Mutating a minibinder against a CBS domain-containing protein

The target is a CBS domain-containing protein from Haloferacales.

Target sequence: MQQERTAVTRLMTSGVLTVTAETAVEDAAKLFLSEDVGSVVVVDEDDKPIGMFTNTDLAAFVAEGGSGGETAVSEYMTERVVAIGSQDSVRDAAAKMIIHGIHHLPVTDDHGSVVGMLSTMDLTSHFSYSGGSDMI

Starting binder: SERRKRRRIERRYRPELRRLRRRGVSEENAKPILFRVLVIRELGFPAEADEMAEELIEEVAAKGNPDAFDLSDSEVFTRYFDRFLAELDRKAAQ

Here is the predicted structure of the unmutated complex.
């Protein structure tokens, strides 16, 4: 009998960068460059996830002629955040990704604070672990 | 975000998007269908994703109102979702 499923914390990328809703788009872009990341989670004052701001959102800002350091990430972020608990199973994370049609899940602790990020790529090696050699 | 989703769908599932559109499904309603297919593909199940896409298009074609098609009522989506979860359970048991 299977006793325990793999917890999200084993596969997630810890240390995901967060910003506030009021963070300027330029400052988020500097973080993308300095930290070599393509996304940040937007959090409220309790570190709860309220949105995502990505390279794609930055590209949209630029394409619309955006300028100046006062435009906030909240104006361009994706506000529908579906998250997964750090102690939830990898299976449950995959189910959420499929049901909601998303490929990145912010990971939260027992208090709802963001502690990491889980992507479809993070799960791929886990699901192929016992499946073997033919991934093509 | 919506622009990125559209480009990812068009890169891999452009023929399927066109087929849904020709059956009367708006782009707004076709993209959520195909992006779930794309998630299954990205999780390492490309054959299942392609089969599911084909069967979903056929299921939509059989409906009297294709643009009112709802994945929660889809026999095809439910069957593939159940198969995917069963495969995950099988891999975990090894």
């Amino acid at each position: 009998m299977q006793q325990e499923r793999t917890a999200v914390t084993r596969l997630m990328t810890s240390g995901v960068l967060t910003v506030t809703a009021e963070t300027a788009v330029e400052d988020a872009a500097k973080l993308f460059l300095s930290e070599d990341v393509g996304s940040v989670v937007v959090v409220d004052e309790d570190d709860k996830p309220i949105g995502m701001f990505t390279n794609t959102d930055l590209a949209a800002f630029v394409a619309e002629g955006g300028s100046g350091g006062e435009t906030a990430v909240s104006e361009y972020m994706t506000e529908r955040v579906v998250a997964i608990g750090s102690q939830d199973s990898v299976r449950d994370a995959a189910a959420k990704m499929i049901i909601h049609g998303i490929h990145h899940l912010p990971v939260t602790d027992d208090h709802g604070s963001v502690v990491g990020m889980l992507s479809t790529m993070d799960l791929t090696s886990h699901f192929s672990y016992s499946g073997g050699s033919d991934m093509i | 975000s919506e622009r990125r989703k559209r480009r990812r769908i068009e890169r891999r599932y452009r023929p399927e998007l066109r087929r849904l559109r020709r059956r009367g499904v708006s782009e707004e309603n076709a993209k959520p269908i195909l992006f779930r297919v794309l998630v299954i593909r990205e999780l390492g199940f490309p054959a299942e994703a392609d089969e599911m896409a084909e069967e979903l298009i056929e299921e939509v074609a059989a409906k009297g109102n294709p643009d009112a098609f709802d994945l929660s009522d889809s026999e095809v989506f439910t069957r593939y979702f159940d198969r995917f979860l069963a495969e995950l359970d099988r891999k975990a048991a090894q």

Every structure here is computed, and every effect on binding is a model's judgment of the interface rather than a measurement.

Is L43F/G44R a gain, a loss or neutral for binding? A predicted loss. In the starting binder, L43 on helix 2 rests against target I98, T120 and L123, while loop residue G44 grazes target T124. The candidate cannot be placed reliably, so crowding by the larger side chains is only a guess.

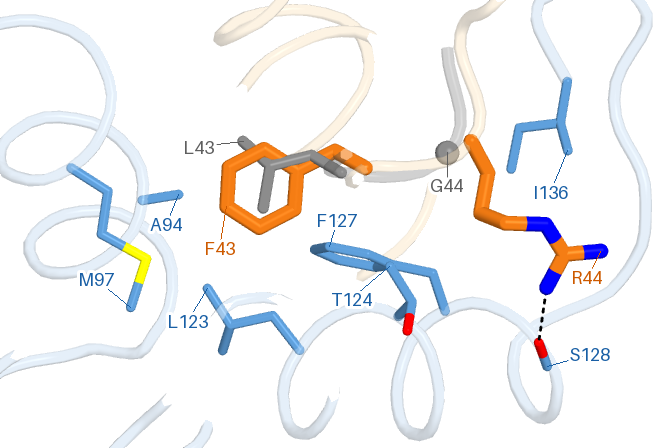
L43F/G44R near target L123, T124 and F127, with old side chains gray, new ones orange and target residues blue. Only one of the repeated predictions is pictured each time, with dashes for its possible hydrogen bonds; the discussion ignores those that don't recur across predictions.

With D89E/Q94E, is binding tightened or loosened? Loosened, by the look of the prediction. Binder D89 on helix 4 forms a salt bridge with target R91, and binder Q94 brushes target S130. Glutamate keeps the charge at 89 but lengthens the side chain, and no trustworthy pose emerges to show which mutation matters.

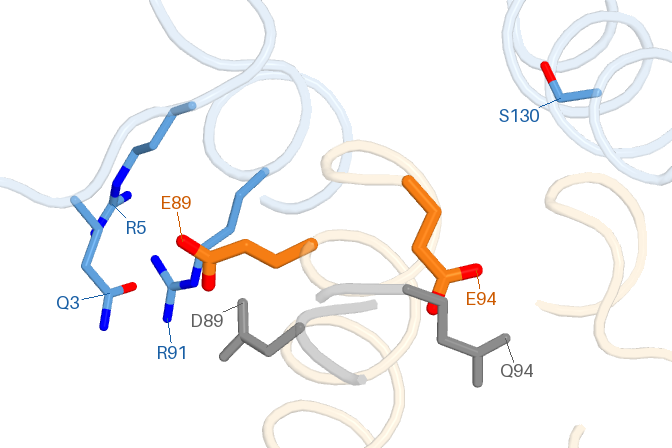
D89E/Q94E with target R5, R91 and S130.

Does R4E/F35A help or harm binding? It is predicted to help, and becomes the working design. On helix 1, binder position 4 gives up a glancing contact with target T56. On helix 2, alanine lies against target G101 as phenylalanine did, so the ring seems dispensable. The contacts do not explain the gain.

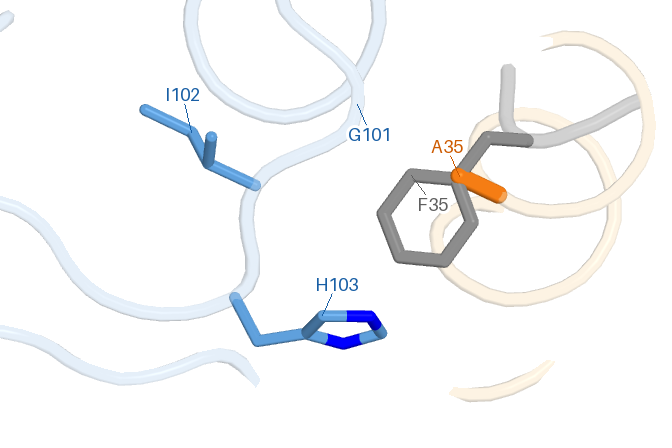
F35A beside target G101, I102 and H103.

Is F81W/A92D worse at binding than the working design? Yes, it is predicted to be worse. On binder helix 4, W81 meets the same target residues as F81: A95, I98 and I99. D92 adds hydrogen bonds to target T6 and H126, where alanine only skimmed target R5. The binder shifts, perhaps to accommodate the larger ring or the new bonds.

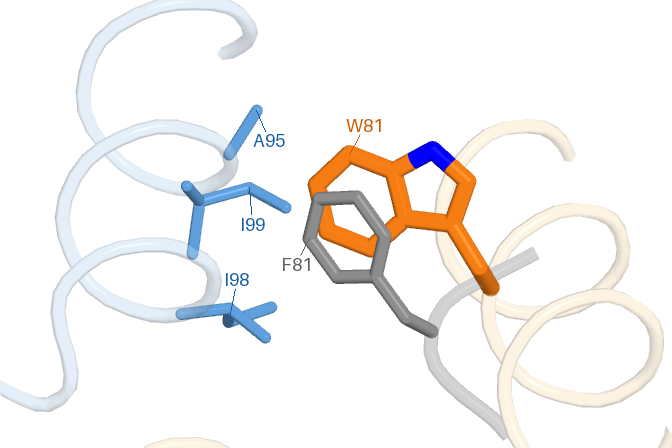
F81W against target A95, I98 and I99.

Does V39A/Y80N undermine what the working design does well? Yes, severely, in the prediction. Binder V39 on helix 2 touches target M97, I98, G101 and H103, but alanine reaches only I98, and the pose moves. Neither residue at binder position 80 holds a contact. Losing valine's branched, nonpolar bulk is the likelier cause, though Y80 could support the fold.

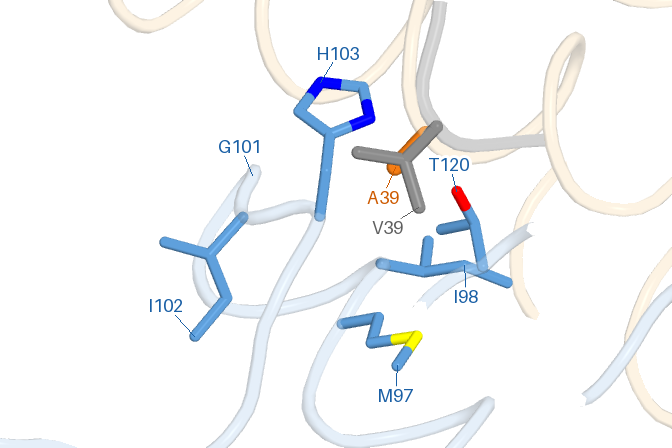
V39A among target M97, I98, G101 and H103.

Does E2L/Q94H count as a gain, a loss or neutral? A computed loss. Binder E2 on helix 1 leans on target M121, whereas leucine finds no lasting partner. Binder H94 adds only a faint touch on target S130, which may not make up for it.

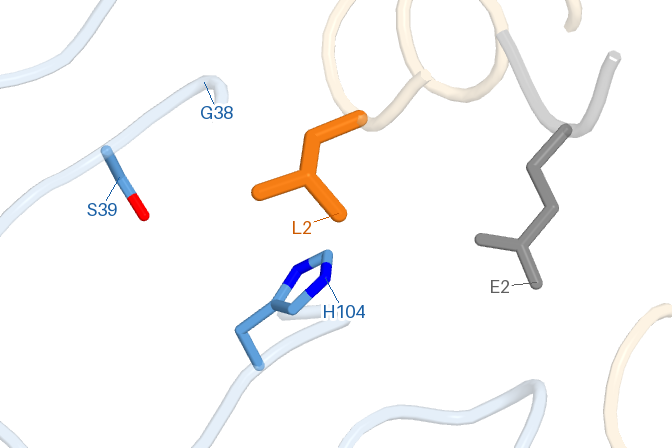
E2L near target G38, S39 and H104, with the old binder laid onto the new pose.

Does R36Q/E42S tighten or loosen binding? The model suggests it loosens it. On binder helix 2, R36 hydrogen-bonds to the backbone of target I99 and lies along H100 and G101. Glutamine bonds to the target backbone at I98 and I99 but leaves H100 and G101. Binder E42 hydrogen-bonds to target H103 and T120, while serine keeps only the bond from its backbone to target T124. The pose shifts, and both replacements may be too short.

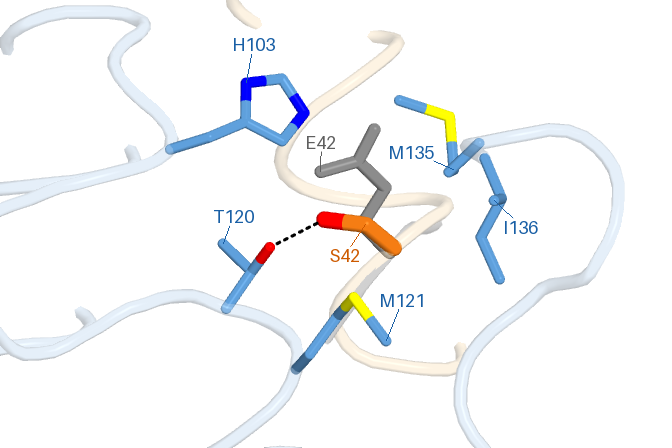
E42S near target H103, T120 and M121.

Is E42T/L88N helpful or harmful? Very harmful, as predicted. Threonine lacks the reach and charge that binder E42 brings to target H103 and T120. Asparagine puts a polar group where binder L88, on helix 4, meets target R91 and F127. Either could matter, but the candidate has no dependable pose to inspect.

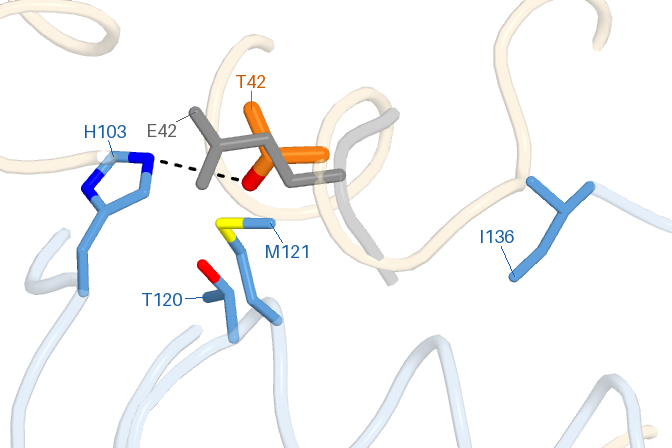
E42T near target H103, T120 and M121.

Does R36L/D89Q bind less well than the working design? Yes, far less well by prediction. Leucine's side chain cannot make the hydrogen bond from binder R36 to the backbone of target I99. Neutral glutamine cannot reproduce binder D89's salt bridges, here with target R5 and R91. These losses are inferred from chemistry, since the placement is uncertain.

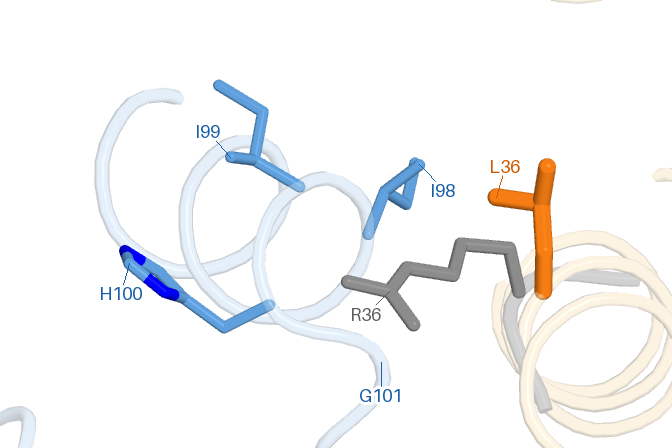
R36L by target I99, H100 and G101, with the variant laid onto the earlier design's pose.

Does L43Y/L88W erode the working design's hold on the target? Yes, the modelled hold is much weaker. Binder Y43 keeps leucine's neighbors, adds target M97 and hydrogen-bonds to the backbone of target A94. Binder W88 stays on target F127 but trades target R91 for A94. The pose changes, suggesting that the rings need more room than the leucines did.

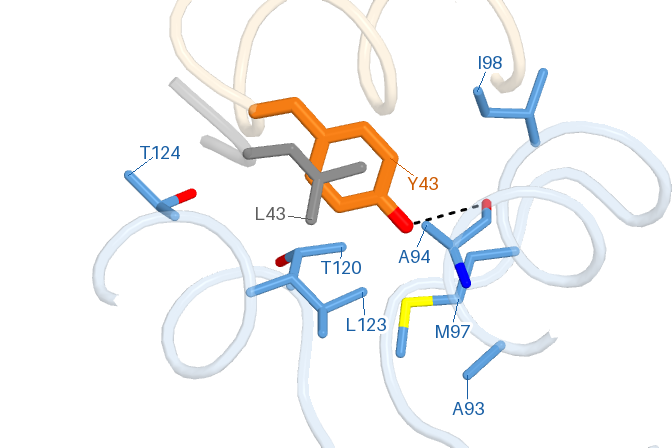
L43Y among target A94, M97, I98 and L123.

Where does I40L/K91R fall: gain, loss or neutral? A predicted gain, and it becomes the working design. On helix 2, binder L40 touches target I98 more lightly than isoleucine did. On helix 4, binder R91 no longer rests on target F127, but keeps lysine's hydrogen bond to its backbone and adds one to the backbone of target G132. Arginine's forked tip suits such bridging, though neither mutation is tested alone.

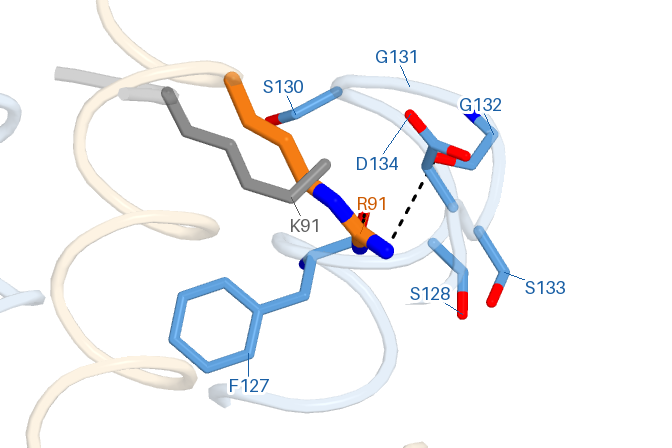
K91R beside target F127 and G132.

With E4N/R8K, is the interface tighter or looser? Seemingly neither, in the model, so the working design stays. Neither position on binder helix 1 holds a persistent target contact before or after. Binder E2 picks up target M121 and binder R6 bonds to target H104, with no clear benefit.

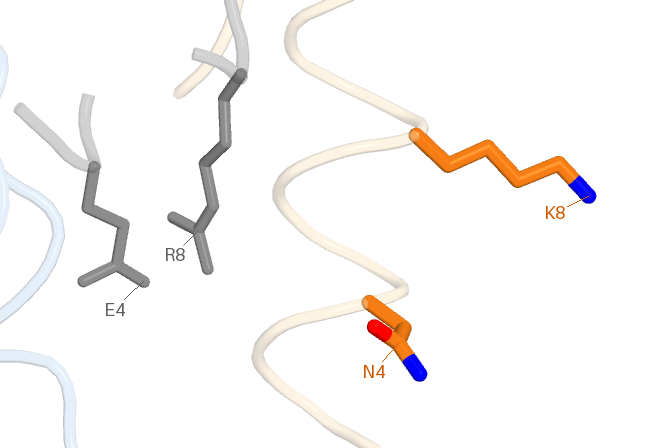
E4N/R8K, with the old binder laid onto the new pose and no target residue close enough to draw.

Does E48I/E51R help binding or harm it? It helps, by prediction, and is carried forward as the working design. On binder helix 3, E48 only skirts target D134 and M135, and neither new residue makes a consistent contact. Removing negative charges may ease repulsion from target D134. Elsewhere, binder E2, R6 and R36 gain contact with target M121, H103 and I98 respectively, while binder L85 leaves target A95.

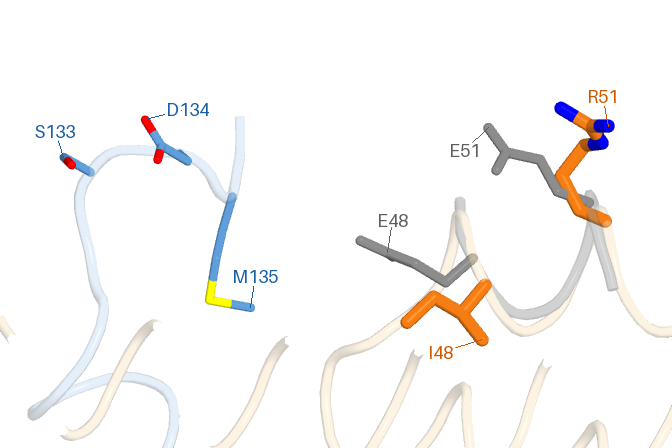
E48I/E51R near target S133, D134 and M135.

Is D89S/R90M a poorer binder than the working design? Yes, a much poorer one in the computation. Two salt bridges from helix 4 vanish: binder D89 to target R91, and binder R90 to target D134. Serine hydrogen-bonds to target E4 instead, and methionine finds no stable partner. Matched charges appear to matter here.

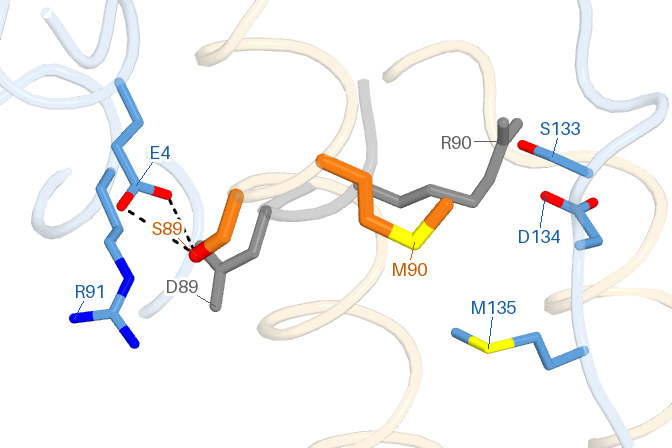
D89S/R90M with target E4, R91 and D134.

Does L43A/A92E undercut the working design? Yes, it is expected to weaken binding. Binder L43 spans target I98, T120, L123 and F127, while alanine retains only L123. Binder E92 gains a salt bridge to target R5 and contact with F127, and the pose shifts. The new polar contact apparently cannot offset an underfilled hydrophobic patch.

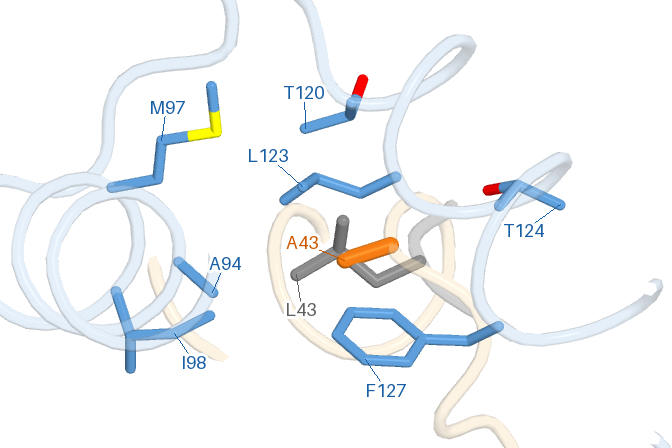
L43A facing target I98, T120, L123 and F127.

Is R6M/V39S a gain, a loss or a draw? A large predicted loss. Binder position 6, on helix 1, loses its contact with target H103. Binder S39 hydrogen-bonds to H103 and still meets target I98, but gives up valine's contacts with M97, G101 and I102. As with alanine, a smaller side chain probably leaves this site poorly filled.

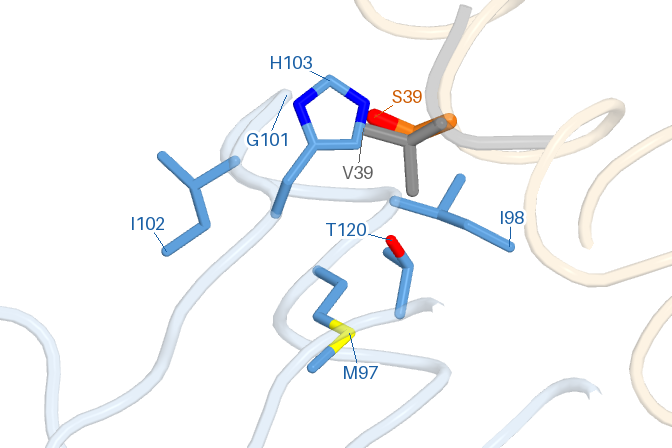
V39S among target M97, I98, G101 and H103.

Is binding tightened or loosened by L43F/F77Y? Greatly loosened, going by the prediction. Binder F43 picks up target A94 and M97 but loses F127, and the pose moves. On helix 4, binder F77 sits against target I98, whereas tyrosine only grazes I98 and I99. A ring at 43 again seems a poor fit, though the added hydroxyl at 77 may share the blame.

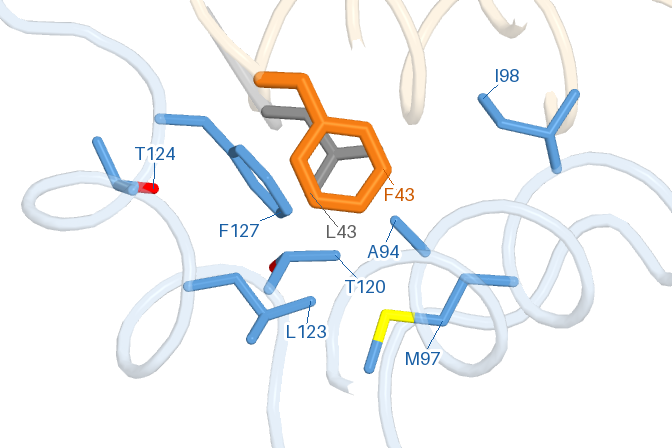
L43F among target A94, M97, I98 and F127.

The best design overall combines R4E/F35A, I40L/K91R and E48I/E51R. Its modelled interface is confident, and it is predicted to bind far better than the starting binder.

Final binder: SEREKRRRIERRYRPELRRLRRRGVSEENAKPILARVLVLRELGFPAIADRMAEELIEEVAAKGNPDAFDLSDSEVFTRYFDRFLAELDRRAAQ

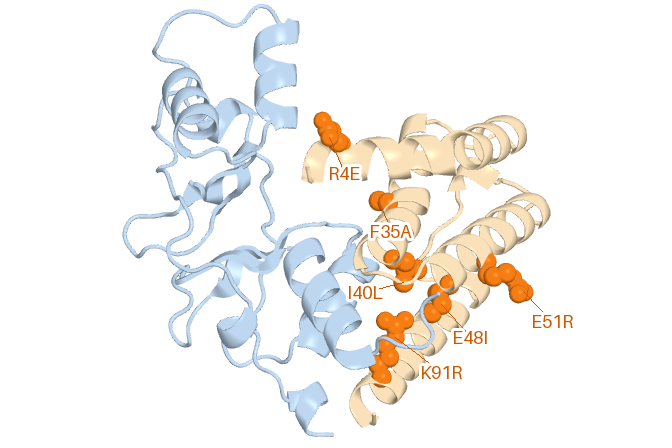
The final complex, with the target pale blue, the binder pale orange and side chains that differ from the start as orange spheres.

The predictions favor a hydrophobic core on binder helices 2 and 4, gathered around target I98: V39, L40, L43, F77, F81 and F84, with L88 reaching target F127 nearby. Size seems to matter, with valine preferred at 39, leucine at 43 and 88, and phenylalanine at 77 and 81. Alanine suffices at binder position 35, opposite target G101.

Around that core, they favor long polar side chains at binder R36, for the backbone of target I98 and I99, and binder E42, for target H103 and T120. They also favor opposite charges, pairing binder D89 with target R91 and binder R90 with target D134. Arginine at binder 91 and fewer acidic residues on helix 3 accompany predicted gains.

Because the mutations come in pairs, each preference is an inference. Still, the predictions argue against shrinking binder positions 39, 42 or 43, putting rings at 43 or 88, replacing R36 or D89, or adding an acid at 92, even when the change brings new hydrogen bonds.